# Reading an antibody interface with SarZ, mutation by mutation

SarZ is a helix-turn-helix transcriptional regulator from Bacillota. The site considered here spans several of its helices, two short strands and the neighbouring loops, and the binder is an antibody Fv.

Target sequence: MLFNEILDVEHKALISGPFKEISINDMHIIEAIGIREPKNMSTVAKKMTVTVGTLTTAINNLVKKGYVSRVRSAEDKRVVLLSLTEKGVAAYERHMGFHQKMVRTVMEGFEGEEMDILVRALEKLRGYFKEL

Starting design: VH: EVQLQESGTELVKPGASVKISCKASGYTFTDHKLHWVKQRPEQGLEWIGYINPKSGDTKYNEKFKVKATLTADQSSSTAYMQLNSLTSEDSAVYFCKRPWVVGESRDYWGQGTTLTVSS VL: DIELTQSPSSLSASLGGKVTITCKASQDIYKAVGWYQHKPGKGPRLLIHYASRLLPGIPSRFRGSGSGRDYSFSISNLEGGDIATYYCLQYGYGYTFGGGTKLEIK

This is the structural model for those sequences.
Amino acid sequence: MLFNEILDVEHKALISGPFKEISINDMHIIEAIGIREPKNMSTVAKKMTVTVGTLTTAINNLVKKGYVSRVRSAEDKRVVLLSLTEKGVAAYERHMGFHQKMVRTVMEGFEGEEMDILVRALEKLRGYFKEL
Amino acid sequence: EVQLQESGTELVKPGASVKISCKASGYTFTDHKLHWVKQRPEQGLEWIGYINPKSGDTKYNEKFKVKATLTADQSSSTAYMQLNSLTSEDSAVYFCKRPWVVGESRDYWGQGTTLTVSS
Amino acid sequence: DIELTQSPSSLSASLGGKVTITCKASQDIYKAVGWYQHKPGKGPRLLIHYASRLLPGIPSRFRGSGSGRDYSFSISNLEGGDIATYYCLQYGYGYTFGGGTKLEIK
């Protein structure tokens, strides 16, 4: 029940403003590429815990939607790098702002030992999802 | 080394059509959308639309949906914009542009194509 | 459609001075705003993305800020090379340019 409610809130936040065409998975790929520098396919695939083949399909869709572009390395044209467009940067920042606000709101409800317990609970939850 | 080379200046009569080209080099043509922008001195810049060169998919500013048709030829790495039923309001400079991406020092624009519609 | 109202339409300022240009959107555009410099005889050039982020190589005397519907752009320590027309562009909901600001330096 709580997981479904959290996913609903995140989904509603994504569709309440610009960039309504981006799925949650698209947003995670945009986060994995990031705003600092171009990334190769292997690096992003590893961060997403998917094959390069699976990532390629998702990247094609993000390129079509205008959030991601491919750039070939000048040193080795066989190397494909991924980079965010202006829209990709804006989507990245909106998503990061949502997460930052959510974390801050949760933390305001807890102090001292309560915070330690919350962090431990979240770590356990993360571990559970890694095993799936 | 990214370059967008547009076709040259066009002088046309009212009612005619014109096709402006934008040849891309220095990058993989199918990896980036190509946008078109209209510039008039007193009206500033207006976004016309874009094309995805790989799929041929387009999106238009509603103002230009009937006026402009965007196409692309992958084999020549060239995008085209056709403008129909020309009037004096279509006299302008037309730019193609490729979006900026993280890691690049700039966005890329063509040199502009001056279109003059006169009798 | 998003309207983007840019003010003023023209400016005149002295070398070494500072100017400020504003853009107001008809609705919240979530900082999806770029600022362009357009010099005669050249294509436009993107200076700032995401309201405040400078592109590489753009001097820090160019500055952008704002949120919601209200955005501003400033140039400090004006140089002769800053003579241009400046445009804001929103890209959150389609693409809309502001009306432009012609900058002259005396």

All structures and outcomes below come from computation, and none has been measured. Residues are numbered sequentially along each chain, without an antibody numbering scheme.

In the starting model, heavy-chain CDR-H3 lies against target Ser83 through Glu86, while CDR-H1 and CDR-H2 face the basic target residues Lys64, Arg70 and Arg72. The light chain covers the target's Gly17–Pro18 loop and the helical stretch from Glu86 to Arg94. Each mutant is compared with the running best, initially the starting design.

## Heavy-chain Gly103→Leu

Gly103 in CDR-H3 only grazes target Pro38 and Ser83. Once leucine is introduced, the predicted interaction weakens greatly. The mutant cannot be placed reliably on the target. Plausibly, the loop needs glycine's small size or backbone freedom.

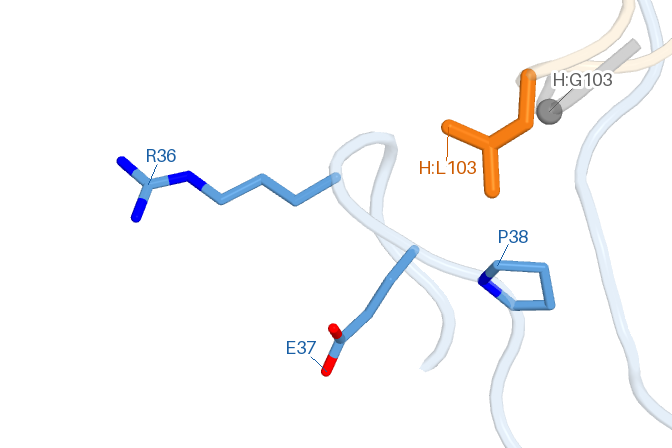
Heavy-chain Gly103→Leu, with the old residue in gray, the new side chain in orange and target Arg36, Glu37 and Pro38 in blue. Only one of the repeated predictions is pictured each time, with dashes for its possible hydrogen bonds; the text goes by what most predictions agree on, which may be fewer bonds.

## Heavy-chain Asn52→Asp

Asn52 in CDR-H2 makes marginal contact with target Lys64. The consequence of placing aspartate here is a large improvement in predicted binding, and this mutant becomes the running best. Asp52 also only brushes Lys64, so contacts do not explain the gain. The likely cause is electrostatic: aspartate adds a negative charge beside a basic patch with almost no change in size.

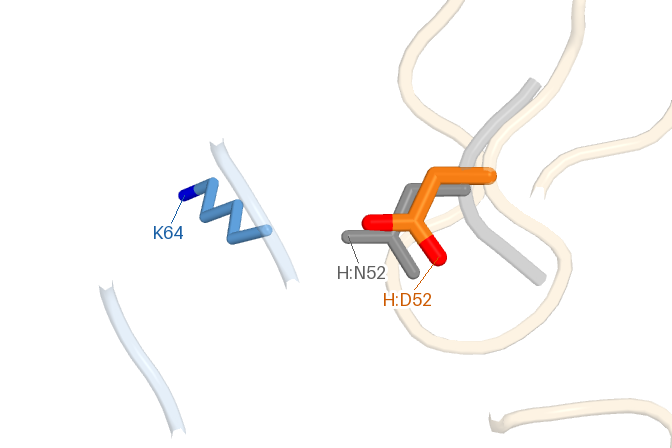
Heavy-chain Asn52→Asp, shown with target Lys64.

## Light-chain Tyr50→Glu

Tyr50 in CDR-L2 rests against target Ala90 and Glu93. Versus the running best, the glutamate mutant is predicted to bind worse. Glu50 loses Ala90 and sits against Glu93, probably trading useful packing for repulsion. New heavy-chain contacts, including salt bridges to target Arg72 and Glu86, do not compensate.

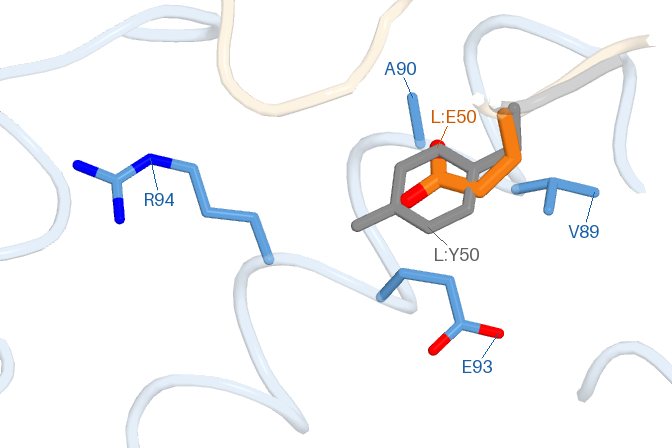
Light-chain Tyr50→Glu, shown with target Val89, Ala90, Glu93 and Arg94.

## Light-chain Tyr93→Pro

Tyr93 in CDR-L3 lies against target Gly17 and Pro18. Proline makes the antibody bind worse in the model. Pro93 has no lasting target contact. Lost packing or proline's constrained backbone may contribute, though the contacts do not settle the cause.

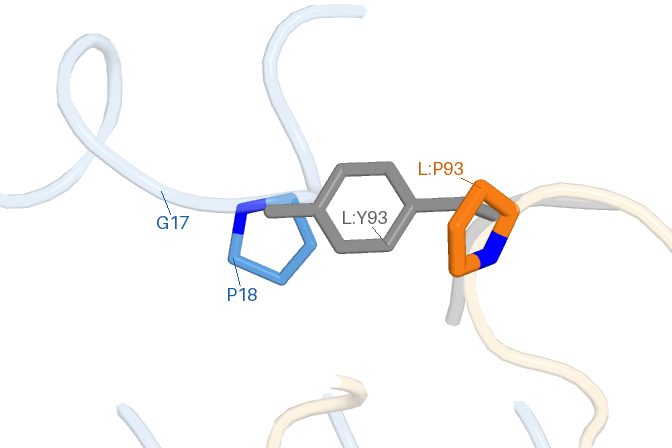
Light-chain Tyr93→Pro, shown with target Gly17 and Pro18.

## Light-chain Ser52→Asn

Ser52 in CDR-L2 has no persistent contact with SarZ. Applied here, asparagine is predicted to be about neutral for binding. Asn52 also stays clear of the target, which probably explains why the polar exchange matters little. Serine is retained.

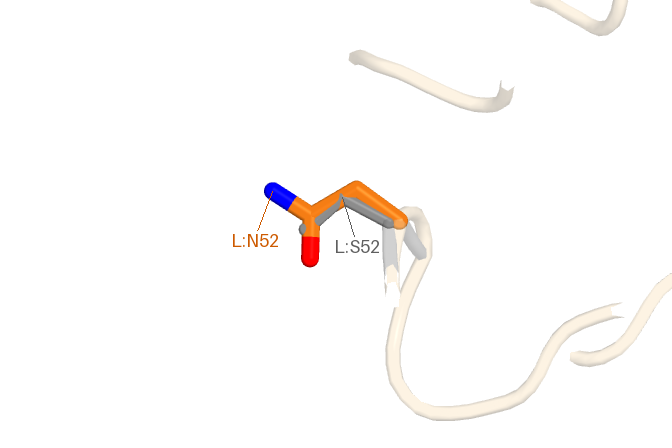
Light-chain Ser52→Asn, with no target residue near enough to be drawn.

## Light-chain Tyr93→Ile

This mutation replaces the ring on target Gly17 and Pro18 with a branched aliphatic group. Once isoleucine is introduced, the modelled interaction weakens sharply. Ile93 fails to hold any target contact, suggesting that hydrophobicity alone is not what this position needs.

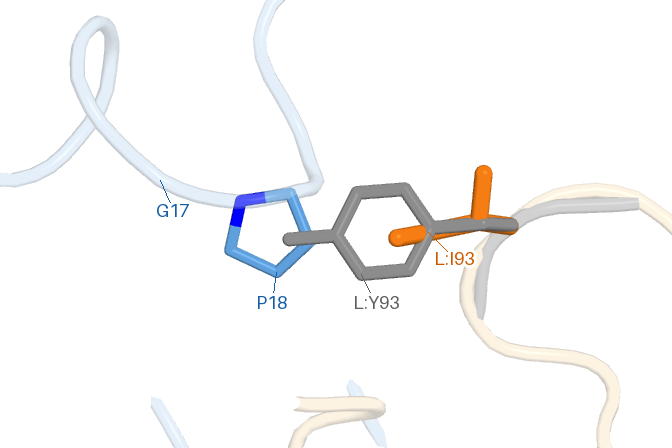
Light-chain Tyr93→Ile, shown with target Gly17 and Pro18.

## Light-chain Tyr93→Lys

Here the same tyrosine, against target Gly17 and Pro18, gives way to a flexible, positive side chain. The predicted consequence is much worse binding. Lys93 finds no stable partner, and light-chain Tyr30 loses its contact with Gly17. Positive charge may be unwelcome over a target surface that includes Lys87 and Arg94.

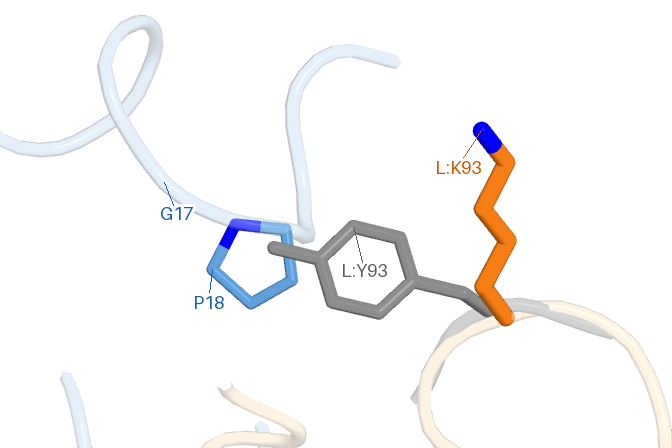
Light-chain Tyr93→Lys, shown with target Gly17 and Pro18.

## Light-chain Tyr91→Thr

Tyr91 in CDR-L3 presses against target Glu86 and Lys87. Versus the running best, the threonine mutant is expected to bind far worse. Thr91 scarcely reaches either residue, although light-chain Tyr50 gains contact with target Val89. Charged side chains have aliphatic stems that a ring can cover, and threonine is probably too short to do so.

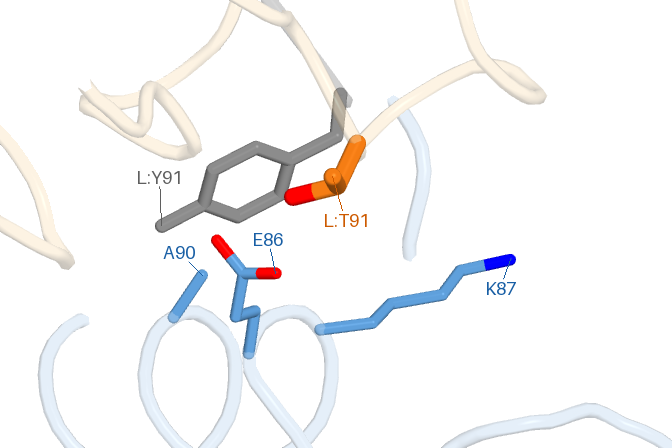
Light-chain Tyr91→Thr, shown with target Glu86, Lys87 and Ala90.

## Light-chain Tyr30→Trp

Tyr30 in CDR-L1 contacts target Gly17, Pro18 and Arg94. Tryptophan makes little difference to predicted binding. Trp30 keeps Pro18 and Arg94 but loses Gly17, while heavy-chain Asp31 gains a salt bridge to target Arg72. Either aromatic side chain seems to supply the packing that matters, and tyrosine stays.

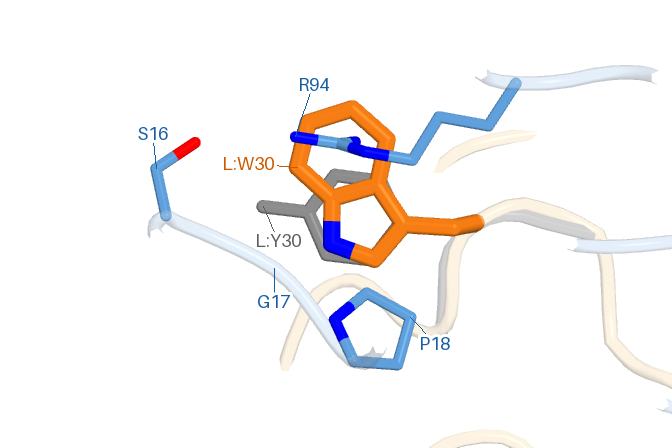
Light-chain Tyr30→Trp, shown with target Ser16, Gly17, Pro18 and Arg94.

## Light-chain Tyr30→Arg

Arginine now replaces the tyrosine that covers target Gly17, Pro18 and Arg94. Applied to this binder, the mutation is predicted to be strongly detrimental. The pose changes, leaving Arg30 against target Arg120 and near the like charge of target Lys124. Loss of the ring and repulsion from Arg94 may together disfavour the original arrangement.

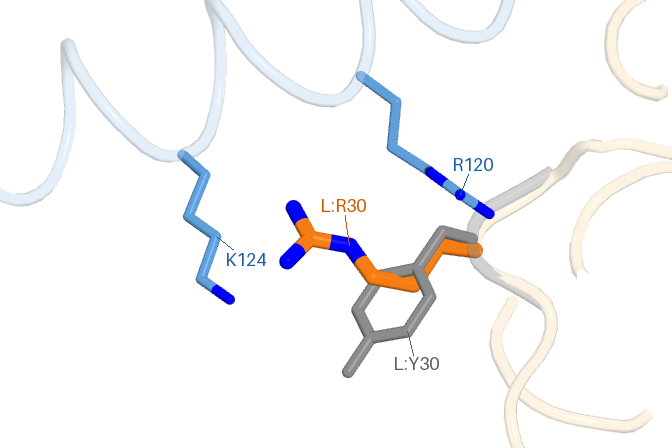
Light-chain Tyr30→Arg, with the old binder laid onto the mutant's pose beside target Arg120 and Lys124.

## Light-chain Tyr91→Trp

This mutation enlarges the ring that lies on target Glu86 and Lys87. Once tryptophan is introduced, the computed interaction weakens. Yet Trp91 keeps both contacts and adds a hydrogen bond to the Glu86 backbone, while CDR-H1 gains contacts with target Val63, Ser69 and Arg72. The contacts do not explain the loss; perhaps the larger ring fits with some strain.

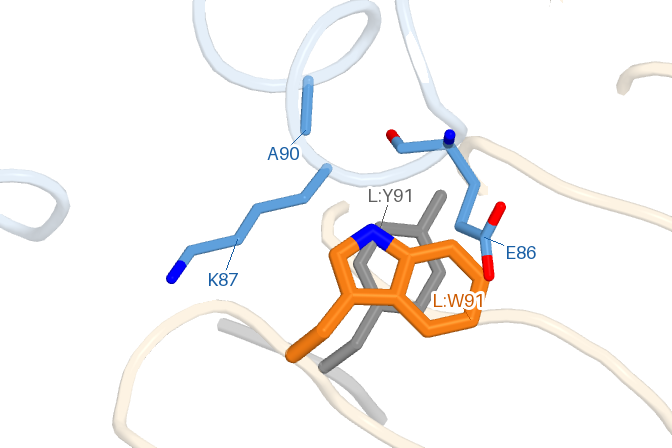
Light-chain Tyr91→Trp, shown with target Glu86, Lys87 and Ala90.

## Light-chain Gly92→Lys

Gly92 in CDR-L3 skims target Pro18 and Phe19. The consequence of lysine here is a steep fall in predicted binding. No reliable pose emerges from which to read new contacts. Crowding, added positive charge or an altered loop shape could each be responsible.

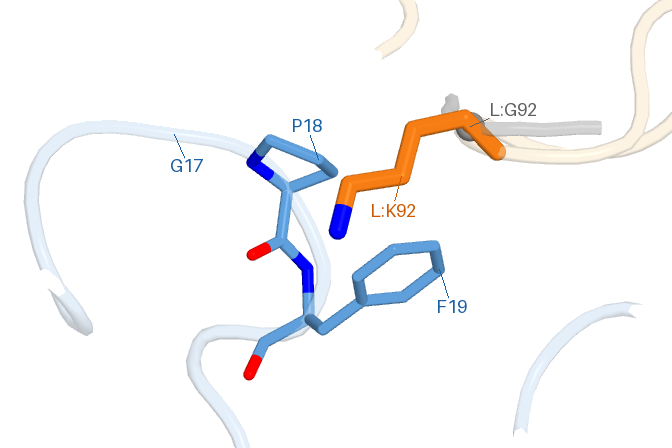
Light-chain Gly92→Lys, laid onto the earlier design's pose beside target Gly17, Pro18 and Phe19.

## Heavy-chain Thr28→Ala

Thr28 in CDR-H1 hydrogen-bonds to target Arg72 in the starting design but only grazes it in the running best. Versus that design, the alanine mutant is predicted to bind about equally well. Ala28 touches Arg72 just as lightly, so the hydroxyl appears dispensable. The running best keeps threonine.

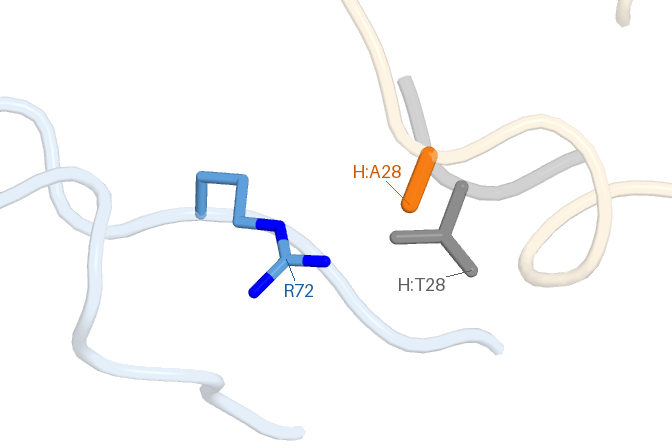
Heavy-chain Thr28→Ala, shown with target Arg72.

## Heavy-chain Lys33→Leu

Lys33 in CDR-H1 hydrogen-bonds to the backbone of target Lys64. Leucine makes the antibody bind better in the model, and it joins Asp52 in the running best.

Leu33 packs against Lys64. Nearby, the backbones of heavy-chain Thr30 and Asp31 gain hydrogen bonds to target Arg70, and Asp31 forms a salt bridge with target Arg72, while light-chain Tyr30 loses target Gly17. A reasonable inference is that leucine relieves lysine–lysine repulsion and fits the aliphatic stem of Lys64, letting the loop settle.

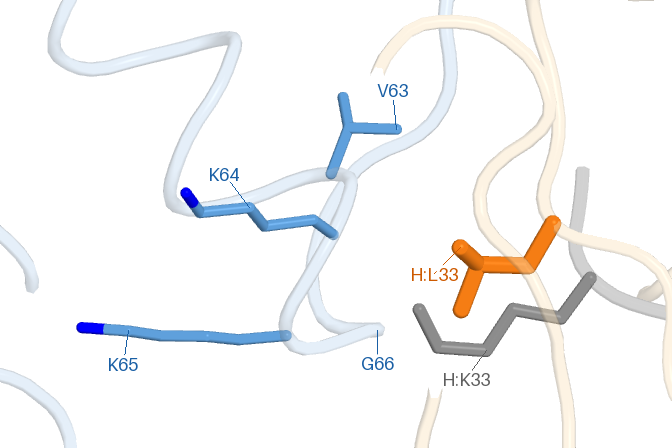
Heavy-chain Lys33→Leu, shown with target Val63, Lys64, Lys65 and Gly66.

## Light-chain Tyr93→Glu

Tyr93 still rests on target Gly17 and Pro18. Applied to this binder, glutamate is predicted to be roughly neutral, and tyrosine is kept. Glu93 makes no sustained contact, so lost packing alone cannot explain the proline, isoleucine and lysine results. Favourable negative charge may offset the missing ring, although this mutant also differs from those in carrying heavy-chain Leu33.

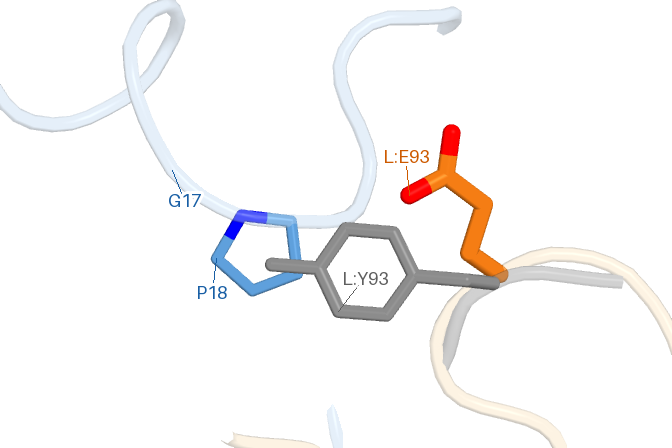
Light-chain Tyr93→Glu, shown with target Gly17 and Pro18.

## Heavy-chain Leu33→Tyr

Leu33 sits against target Lys64. Once tyrosine is introduced, the predicted interaction weakens greatly. Tyr33 leaves Lys64 for target Gly66 and Thr85, hydrogen-bonding to the Gly66 backbone. Other heavy-chain residues gain contacts with target Lys65, Arg72 and Glu86, but heavy-chain Thr30 loses its bond to target Arg70. The bulky ring probably disturbs the loop placement that leucine allows.

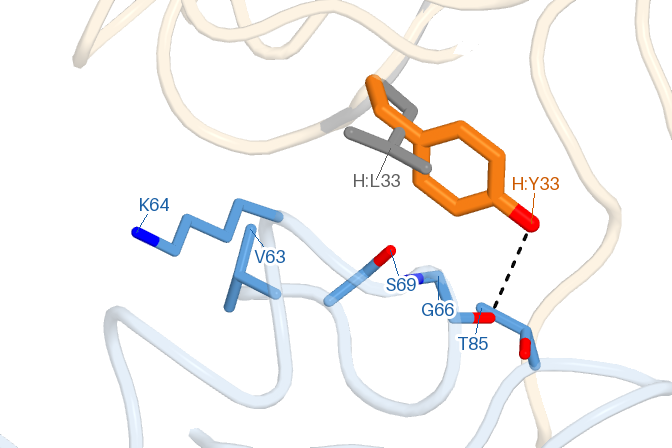
Heavy-chain Leu33→Tyr, shown with target Val63, Lys64, Gly66, Ser69 and Thr85.

## Light-chain Ala32→Val

Ala32 in CDR-L1 lightly touches target Phe19 and Ala90. With valine in its place, predicted binding holds about level. Val32 packs against both residues, and heavy-chain Lys97 and Trp100 gain polar contacts with target Glu86. There seems to be room for valine, but the contacts do not explain why it brings no benefit. Alanine is retained.

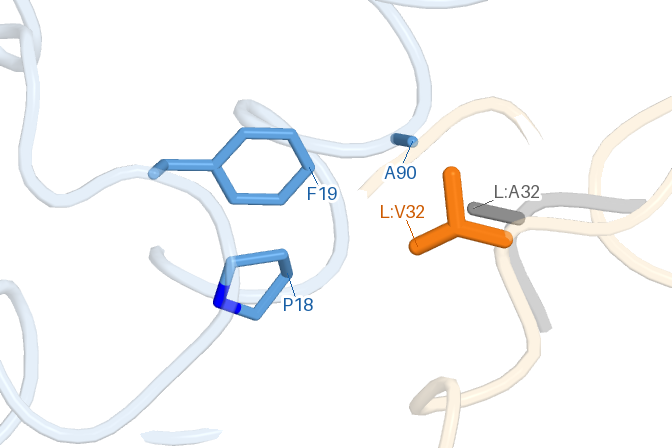
Light-chain Ala32→Val, shown with target Pro18, Phe19 and Ala90.

## The design carrying heavy-chain Asn52→Asp and Lys33→Leu

The overall best design combines these two mutations beside target Lys64 with an unchanged light chain. It is predicted to bind far better than the start, and its interface is modelled with confidence.

Final design: VH: EVQLQESGTELVKPGASVKISCKASGYTFTDHLLHWVKQRPEQGLEWIGYIDPKSGDTKYNEKFKVKATLTADQSSSTAYMQLNSLTSEDSAVYFCKRPWVVGESRDYWGQGTTLTVSS VL: DIELTQSPSSLSASLGGKVTITCKASQDIYKAVGWYQHKPGKGPRLLIHYASRLLPGIPSRFRGSGSGRDYSFSISNLEGGDIATYYCLQYGYGYTFGGGTKLEIK

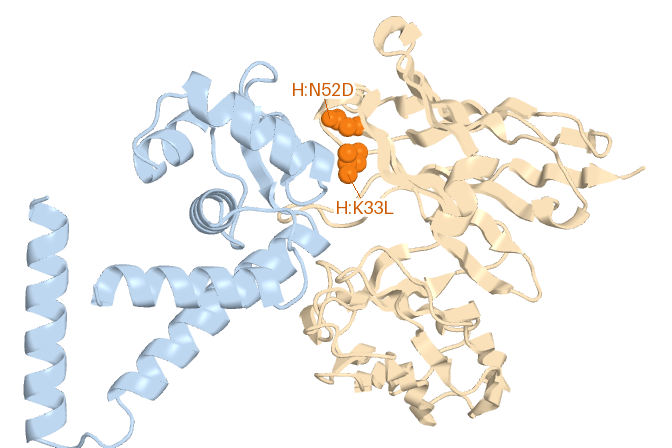
The whole complex, with SarZ in pale blue, the antibody in pale orange and the heavy-chain Leu33 and Asp52 side chains as orange spheres.

## What SarZ wants from a binder

In the modelled interface, heavy-chain Trp100, Val101 and Val102 lay hydrophobic side chains along target Ser83 through Glu86, and Val102 pairs its backbone with that of target Leu84. Heavy-chain Asp31 and Asp57 form salt bridges with target Arg72 and Lys64, respectively, as does light-chain Arg53 with target Glu93. These roles rest on structure alone, since no mutant tests them.

Around target Lys64, the predictions favour an acidic residue at heavy-chain position 52 and a medium-sized aliphatic one at 33, where leucine outranks both lysine and tyrosine. On the light chain, they favour an aromatic ring at 30, tyrosine over glutamate at 50, and tyrosine over both threonine and tryptophan at 91. Position 93 accepts tyrosine or, at least alongside heavy-chain Leu33, glutamate, whereas proline and isoleucine fare worse.

The predictions argue against positive side chains at light-chain positions 30, 92 and 93, and against large replacements for light-chain Gly92 and heavy-chain Gly103. Overall they favour matching this site's charge and shape, since extra contacts alone do not reliably improve a design.